Substitutions in a nanobody against a DUF3291 protein

The starting design was a nanobody directed at a DUF3291 domain-containing protein from Bacteroidota, and it had no well-defined seat on that target. All structures and binding effects described here were computed rather than measured. Residues are numbered sequentially along each chain, not by an antibody scheme.

Target: MIISTTELRVKDLLQLPLFFRLSKASVEQARRAPGNLQVSVRGTLLSGMTLTAWKDEASMMAYRNSGAHAEAMRNLKKVTRRYRTIWYEADGIPNWKEARQKLLQKPFREF

Starting nanobody: QVQLQESGGGLVQAGGSLRLSCATSTHLSGNYILAWFRQAPGKEREFVAVLLWRDDRTDYANSVKNRFTISRDNAKNTVYLQMNSLKPEDTAVYYCAAFNLEVGWWELDENFNWGQGTQVTVSS

This is the structural model for those sequences.
């Protein structure tokens, strides 16, 4: 299976309404997407992490490149101060501690 | 939780103006964000404008910048959306939303109190 994990920081308080709306739409799309195995979200007011699990890379990429997720990516600079993302092949769905350890391999992209 | 009631929608010709109102059920503290969203048929709700209650900072979607203005009347517990130079593509149901900053958790749609919406129709 493919695990995709993202960590992000929202730009500031003013961006929260747009950020939450884009995030909700992306989560709903992922839950309905062919090949999705899990969607998990956690965070504080301005910091968040997402974890998605996929049957294969093709299923994950089809999700990423369409619909609400594509719209969220077009708004990333407007709502996000920084983010980092990683995807990798795994035999099971990690817990949040394991998922965060994988993310530490990636630098943040700043806006 | 705060209750929201939108009003002021209607039919208007392209180039015209409307002012939407969003009445809140209680006085808002400085820990609230007020926003306008809109939804055209067959589309997802899209962001229009936002106002931070504490200090009146605002932001807008690019499609409405310089045409729409969000404002408030604190004494009336009301947020406004002044819509000028209206275009047919502005046709949508307009929703007011309130977000309480003290919630502190990621509960996506549960972090917003939504109104029922008001229809805006812009004819050519």
């Amino acid at each position: 299976m493919i695990i995709s994990t993202t960590e992000l920081r929202v730009k500031d308080l003013l961006q929260l309404p747009l950020f939450f709306r884009l995030s909700k739409a992306s989560v709903e799309q992922a839950r309905r997407a062919p090949g999705n195995l899990q969607v998990s979200v956690r965070g504080t007011l301005l910091s968040g992490m997402t974890l998605t699990a996929w049957k294969d890379e093709a299923s994950m990429m089809a999700y990423r490149n369409s619909g609400a997720h594509a719209e969220a990516m077009r708004n990333l600079k407007k709502v996000t101060r920084r983010y980092r993302t990683i995807w990798y092949e795994a035999d099971g769905i990690p817990n949040w501690k394991e998922a965060r350890q994988k993310l530490l391999q990636k630098p943040f992209r700043e806006f | 939780q705060v209750q929201l009631q939108e009003s002021g929608g209607g039919l208007v010709q392209a180039g015209g103006s409307l002012r939407l109102s969003c009445a809140t059920s209680t006085h808002l503290s400085g820990n609230y964000i007020l926003a306008w969203f809109r939804q055209a048929p067959g589309k997802e709700r899209e962001f229009v404008a936002v106002l931070l209650w504490r200090d009146d900072r605002t932001d807008y979607a690019n499609s409405v910048k310089n045409r729409f203005t969000i404002s408030r009347d604190n004494a009336k517990n009301t947020v406004y959306l002044q819509m000028n130079s209206l275009k047919p593509e502005d046709t949508a149901v307009y929703y007011c939303a309130a977000f309480n900053l003290e919630v502190g958790w990621w509960e996506l749609d549960e972090n917003f109190n939504w109104g029922q919406g008001t229809q805006v129709t812009v004819s050519s």

The first mutant, F99G+L101V+F112L, trimmed three hydrophobic side chains in CDR3, none with a known contact. It was predicted to perform worse than the starting design. It had no reliable pose either, so the loss could not be traced to the interface.

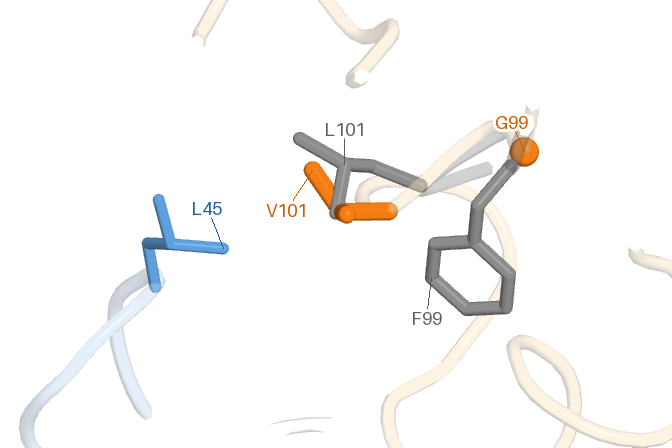
L101V and F99G with target Leu45, binders superposed; in the close-ups, old side chains are gray, new ones orange and target residues blue. Only one of the repeated predictions is pictured each time, with dashes for its possible hydrogen bonds; the text counts only contacts that most of the models share.

I33V+R57S+D59N shortened a CDR1 side chain and removed two charges from CDR2, again with no established partners. The computed verdict was an impaired binder. Its placement stayed uncertain, leaving no contacts to explain the result.

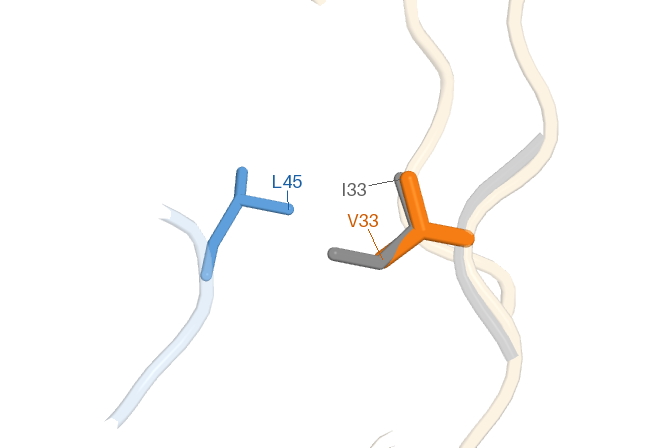
I33V with target Leu45, binders superposed.

D59S+L101A+L108Q neutralized the same CDR2 aspartate and replaced two CDR3 leucines with a small and a polar residue. In the model it behaved as a compromised binder. Losing nonpolar surface may have hurt, but there was no pose to test that against.

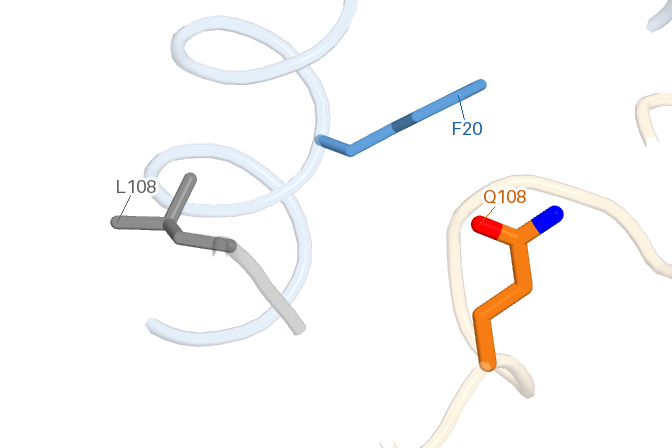
L108Q with target Phe20, binders superposed.

V50I+R57I+T58D stayed within CDR2, adding hydrophobic bulk and making the loop more acidic. The prediction was that this would weaken binding. The nanobody still found no definite site.

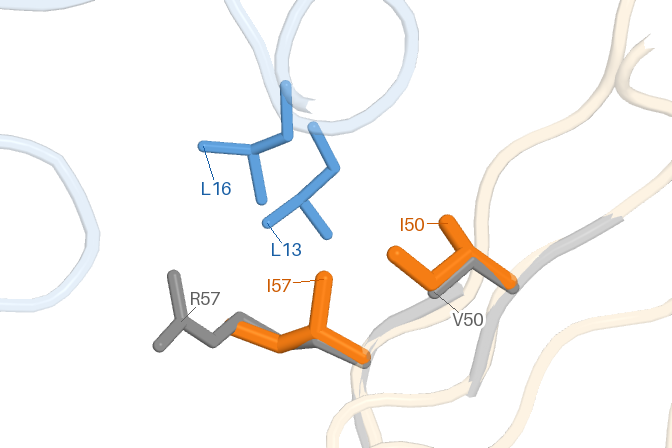
V50I and R57I with target Leu13 and Leu16, binders superposed.

L52V+R57K+F99Y was conservative, with a smaller aliphatic residue and a different basic one in CDR2 and an added hydroxyl in CDR3. This form was expected to do worse than the start, and it too lacked a pose that could show why.

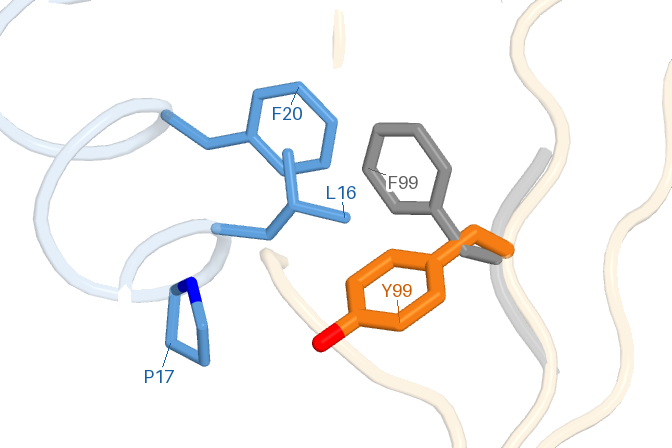
F99Y with target Leu16, Pro17 and Phe20, binders superposed.

V50I+L52Y+L101Y enlarged two CDR2 side chains and one in CDR3, introducing a pair of tyrosines. It was predicted to be an impaired binder. The added bulk did not settle it on the target, and the starting sequence remained the best design so far.

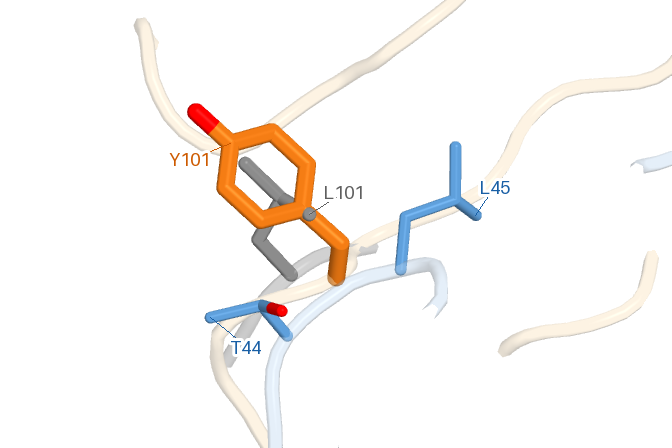
L101Y with target Thr44 and Leu45, binders superposed.

I33L+G104R+L108F moved a side-chain branch point in CDR1 and gave CDR3 an arginine and an aromatic ring, all at positions without assigned contacts. In the calculation it behaved as a greatly improved binder, and all three substitutions were carried forward. There was now a defined pose. The nanobody's Leu33 lay against Leu16 and Pro17 in a helical stretch of the target, while Arg104 grazed Gly43 and Thr44 on a target strand. Phe108 packed against target Phe20, Ser23, Lys24 and Val41. A flat ring plausibly suits this patch, which offers another aromatic and the aliphatic stem of a lysine, although no substitution was tested alone.

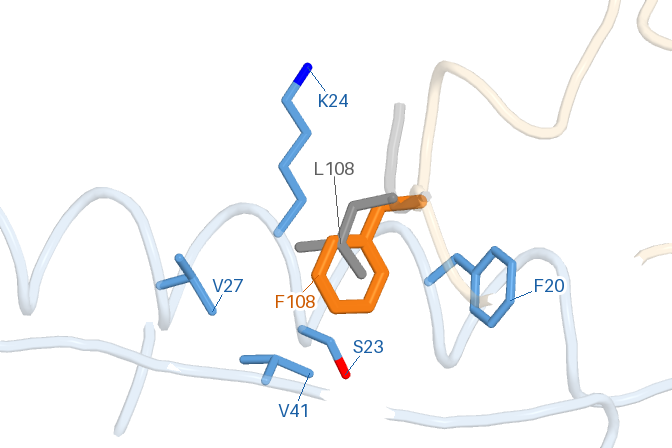
L108F with target Phe20, Ser23, Lys24, Val27 and Val41.

Next came L52Y+L101A+F112D. Leu52 in CDR2 had just brushed target Leu14; in CDR3, Leu101 had rested on target Leu13, and Phe112 on Pro17 and Phe20. The modelled effect was much weaker binding, and the pose was lost. Shortening one hydrophobic contact and putting a carboxylate in place of another probably both counted against it, since this face of the helix is largely nonpolar.

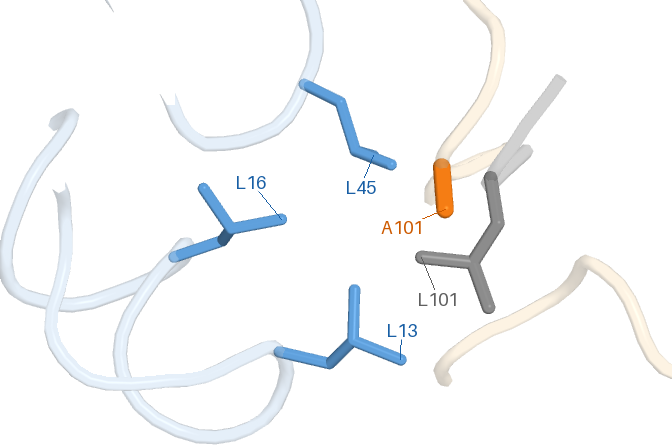
L101A with target Leu13, Leu16 and Leu45, binders superposed.

L33I+L52F+W105F restored the original isoleucine where Leu33 had met target Leu16 and Pro17. It also changed Leu52 and the CDR3 residue Trp105, which made only glancing contact with target Leu14 and Gly43, respectively. It was predicted to perform far worse than the best design so far, and could no longer be placed reliably. The shape of the side chain at position 33 may matter, but either new phenylalanine could also have been responsible.

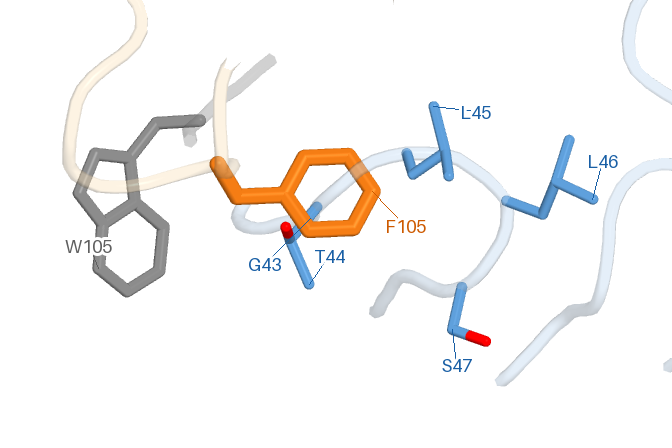
W105F with target Gly43, Thr44, Leu45, Leu46 and Ser47, binders superposed.

In W53L+V103G+W106D, neither Trp53 in CDR2 nor Val103 in CDR3 had held a steady contact. Trp106, however, had packed against target Val10, Phe19, Phe20 and the stretch from Gly43 to Gly48, with hydrogen bonds to the backbone of Gly43 and Leu45. The computed verdict was an improved binder, and the set was kept.

Asp106 only skimmed target Val41, and Leu53 made no lasting contact. The neighboring Trp105 now packed on target Leu8 and took over the backbone hydrogen bond to Gly43. Gly103 formed a main-chain hydrogen bond with target Leu45, which Leu101 also reached, while the nanobody's Val50 lost touch with target Pro17. CDR3 seems to have shifted so that one tryptophan replaced the other, perhaps helped by the flexibility of glycine. The gain therefore need not mean that the site had no use for an aromatic.

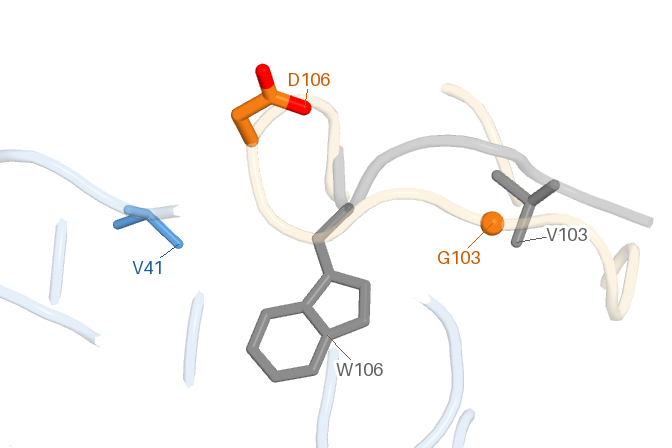
W106D and V103G with target Val41, binders superposed.

L33Q+F99V+F108V altered three residues on the helix. Leu33 had by now been lying against target Leu14 and Pro17, Phe99 against Leu16, Pro17 and Phe20, and Phe108 against Phe20, Ser23 and Lys24. The mutant behaved in the model as a severely compromised binder, with no dependable pose. Valines probably could not cover what the rings had covered, and a glutamine amide would gain little among nonpolar neighbors.

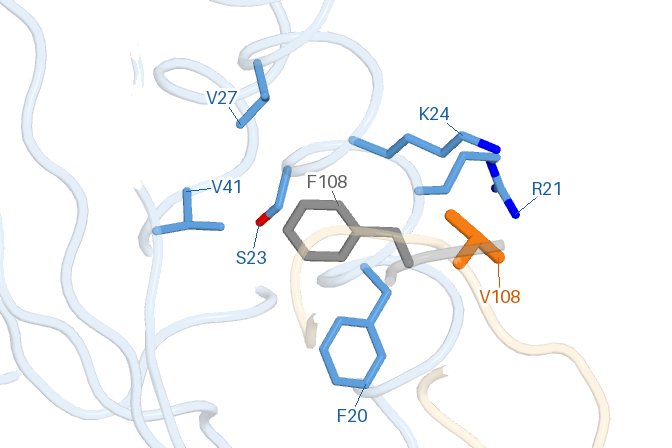
F108V with target Phe20, Arg21, Ser23, Lys24, Val27 and Val41.

L33Y+R54S+T58V put a ring at the same CDR1 contact and changed two CDR2 residues, Arg54 and Thr58, which had lightly touched target Leu13 and Leu14, respectively. On this prediction, binding would be much weaker. The pose dissolved. As the CDR2 contacts were marginal, a poor fit of tyrosine against target Leu14 and Pro17 is a reasonable suspect, though it was not isolated.

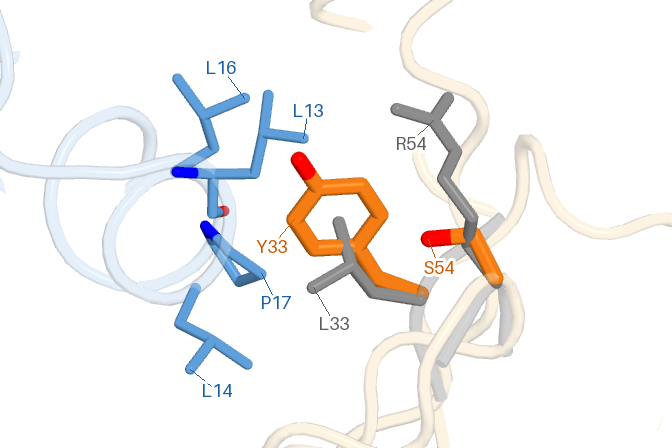
L33Y and R54S with target Leu13, Leu14, Leu16 and Pro17, binders superposed.

N31S+N100R+E102R changed one CDR1 and two CDR3 residues that had no steady partner on the target, and made CDR3 more positive. It was predicted to perform better and became the best design so far. Ser31 still made no persistent contact, and both arginines merely grazed target Leu45 in the loop between two strands. These contacts do not explain the gain; an effect on the conformation of CDR3 is possible.

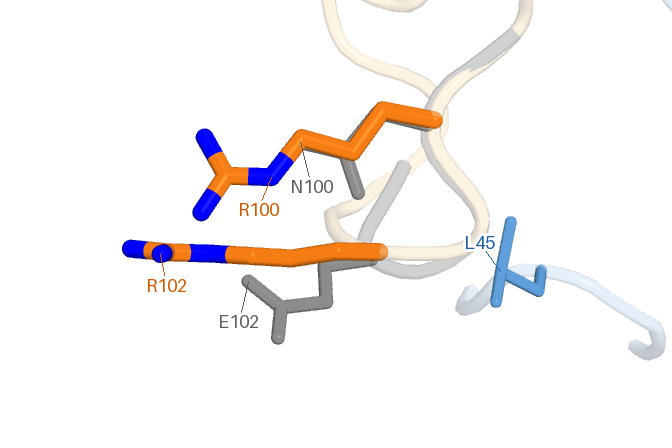
E102R and N100R with target Leu45.

D59E+L101N+N111P lengthened Asp59 in CDR2, which had formed a hydrogen bond with target Gln15 and a salt bridge with Lys78. In CDR3 it replaced Leu101, on target Leu13, and Asn111, on target Phe20. The modelled result was a badly impaired binder with no settled position. Glutamate keeps the charge but may have misplaced it, asparagine is a poor partner for leucine, and proline could have distorted the loop.

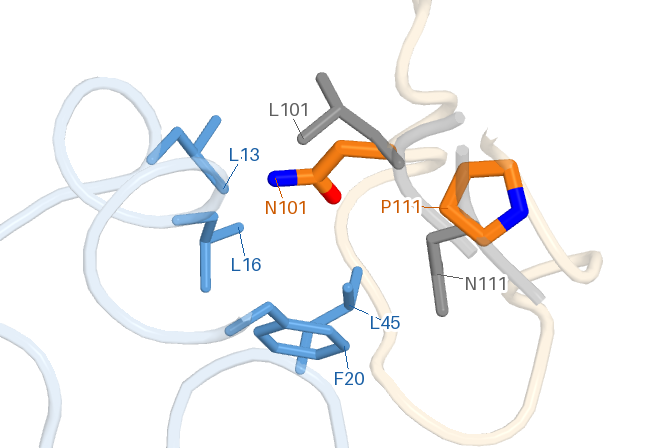
L101N and N111P with target Leu13, Leu16, Phe20 and Leu45, binders superposed.

L33R+W105H+F108W involved Leu33 on target Leu14 and Pro17, Phe108 on Phe20, Ser23 and Lys24, and Trp105. That tryptophan now lay among target Leu8, Phe19, Phe20, Gly43, Thr44, Leu45, Ser47 and Gly48, hydrogen bonded to the backbone of Gly43 and Leu45. The calculation gave a severely compromised binder, without a credible pose. A smaller, more polar histidine would probably underfill the tryptophan's site, while arginine brought charge to a nonpolar patch and the larger ring at 108 may not have fitted.

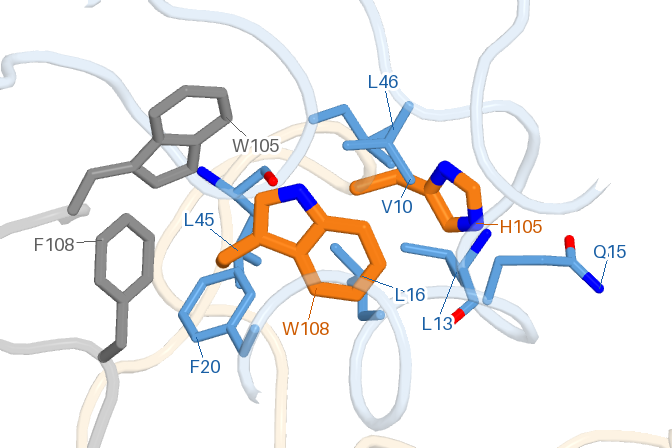
W105H and F108W with target Val10, Leu13, Gln15, Leu16, Phe20, Leu45 and Leu46, binders superposed.

L33M+T58F+F112D exchanged Leu33, still on target Leu14 and Pro17, for a flexible hydrophobic residue. It also enlarged Thr58, at the edge of target Leu14, and replaced Phe112, which had packed on Pro17, Phe20 and Arg21. Binding was predicted to be much weaker, and the pose again disappeared. Both mutants carrying F112D fared this way, suggesting that a possible charge pair with target Arg21 could not make up for the ring, although other substitutions accompanied it each time.

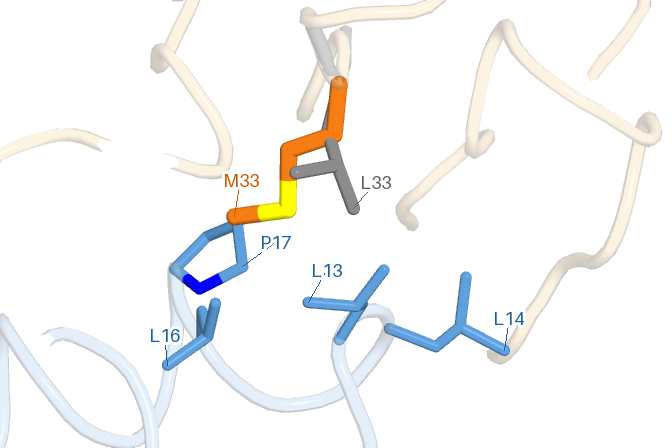
L33M with target Leu13, Leu14, Leu16 and Pro17, binders superposed.

S31T+L101I+N111A changed Ser31, which had no steady contact, along with Leu101 on target Leu13 and Asn111 on target Phe20. It was expected to perform far worse than the best design so far, although it kept a pose. Thr31 made no lasting contact, Ile101 packed on target Phe20 and Leu45 instead of Leu13, and Ala111 no longer held Phe20. The loss may reflect a need for leucine's particular shape at 101, the missing contact at 111, or both.

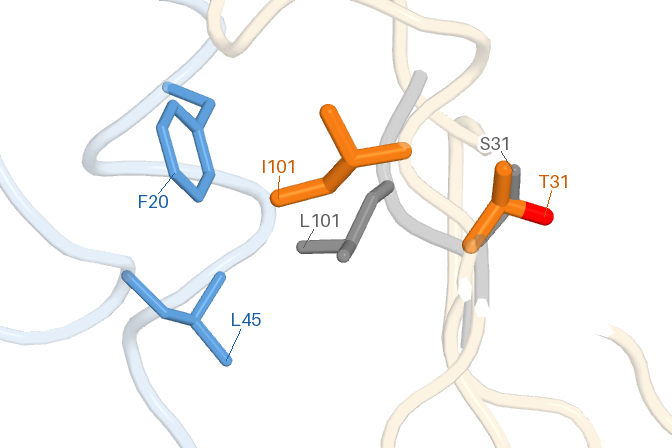
L101I and S31T with target Phe20 and Leu45, binders superposed.

The best design overall was thus the one carrying I33L+G104R+L108F, W53L+V103G+W106D and N31S+N100R+E102R. It was predicted to bind far better than the start, with a confidently modelled interface.

Final nanobody: QVQLQESGGGLVQAGGSLRLSCATSTHLSGSYLLAWFRQAPGKEREFVAVLLLRDDRTDYANSVKNRFTISRDNAKNTVYLQMNSLKPEDTAVYYCAAFRLRGRWDEFDENFNWGQGTQVTVSS

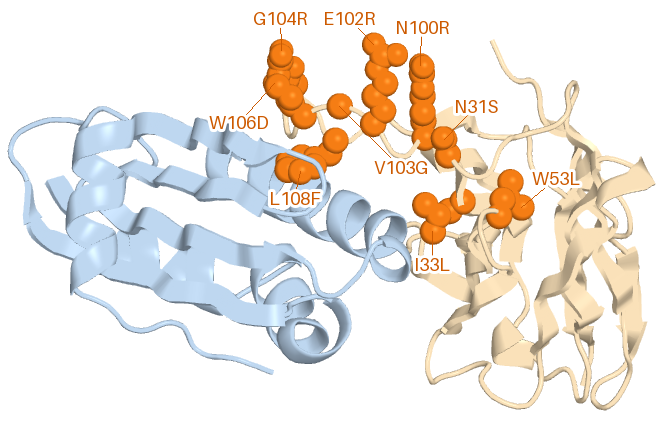
The final complex, with the target pale blue, the nanobody pale orange and side chains that differ from the start as orange spheres.

The predictions favor a binder that covers the nonpolar face of the target's helical stretch from Leu13 to Lys24. In this nanobody, that meant leucines at 33 and 101, against target Leu14 and Pro17 and against Leu13, and phenylalanines at 99, 108 and 112 around target Phe20. Asn111, Val50 and the framework residues Phe37, Phe47 and Trp114 extended the packing. The predictions also favor a large aromatic, here Trp105, between target Phe19 and Phe20 and the Gly43 to Gly48 segment, with hydrogen bonds to that segment's backbone.

Around this core, the modelled interface paired complementary charges: the nanobody's Arg57 with target Asp12, Asp59 with Lys78, and Asp109 with Arg21 and Lys24. Framework Arg45 sat near the like charge of target Arg21, a possible liability that was never tested.

The predictions argue against shrinking the contacting aromatics without a replacement, putting polar or charged groups at the hydrophobic contacts, or assuming that isoleucine can stand in for leucine. Because every mutant combined several substitutions, these preferences are firmer for the interface as a whole than for any single position.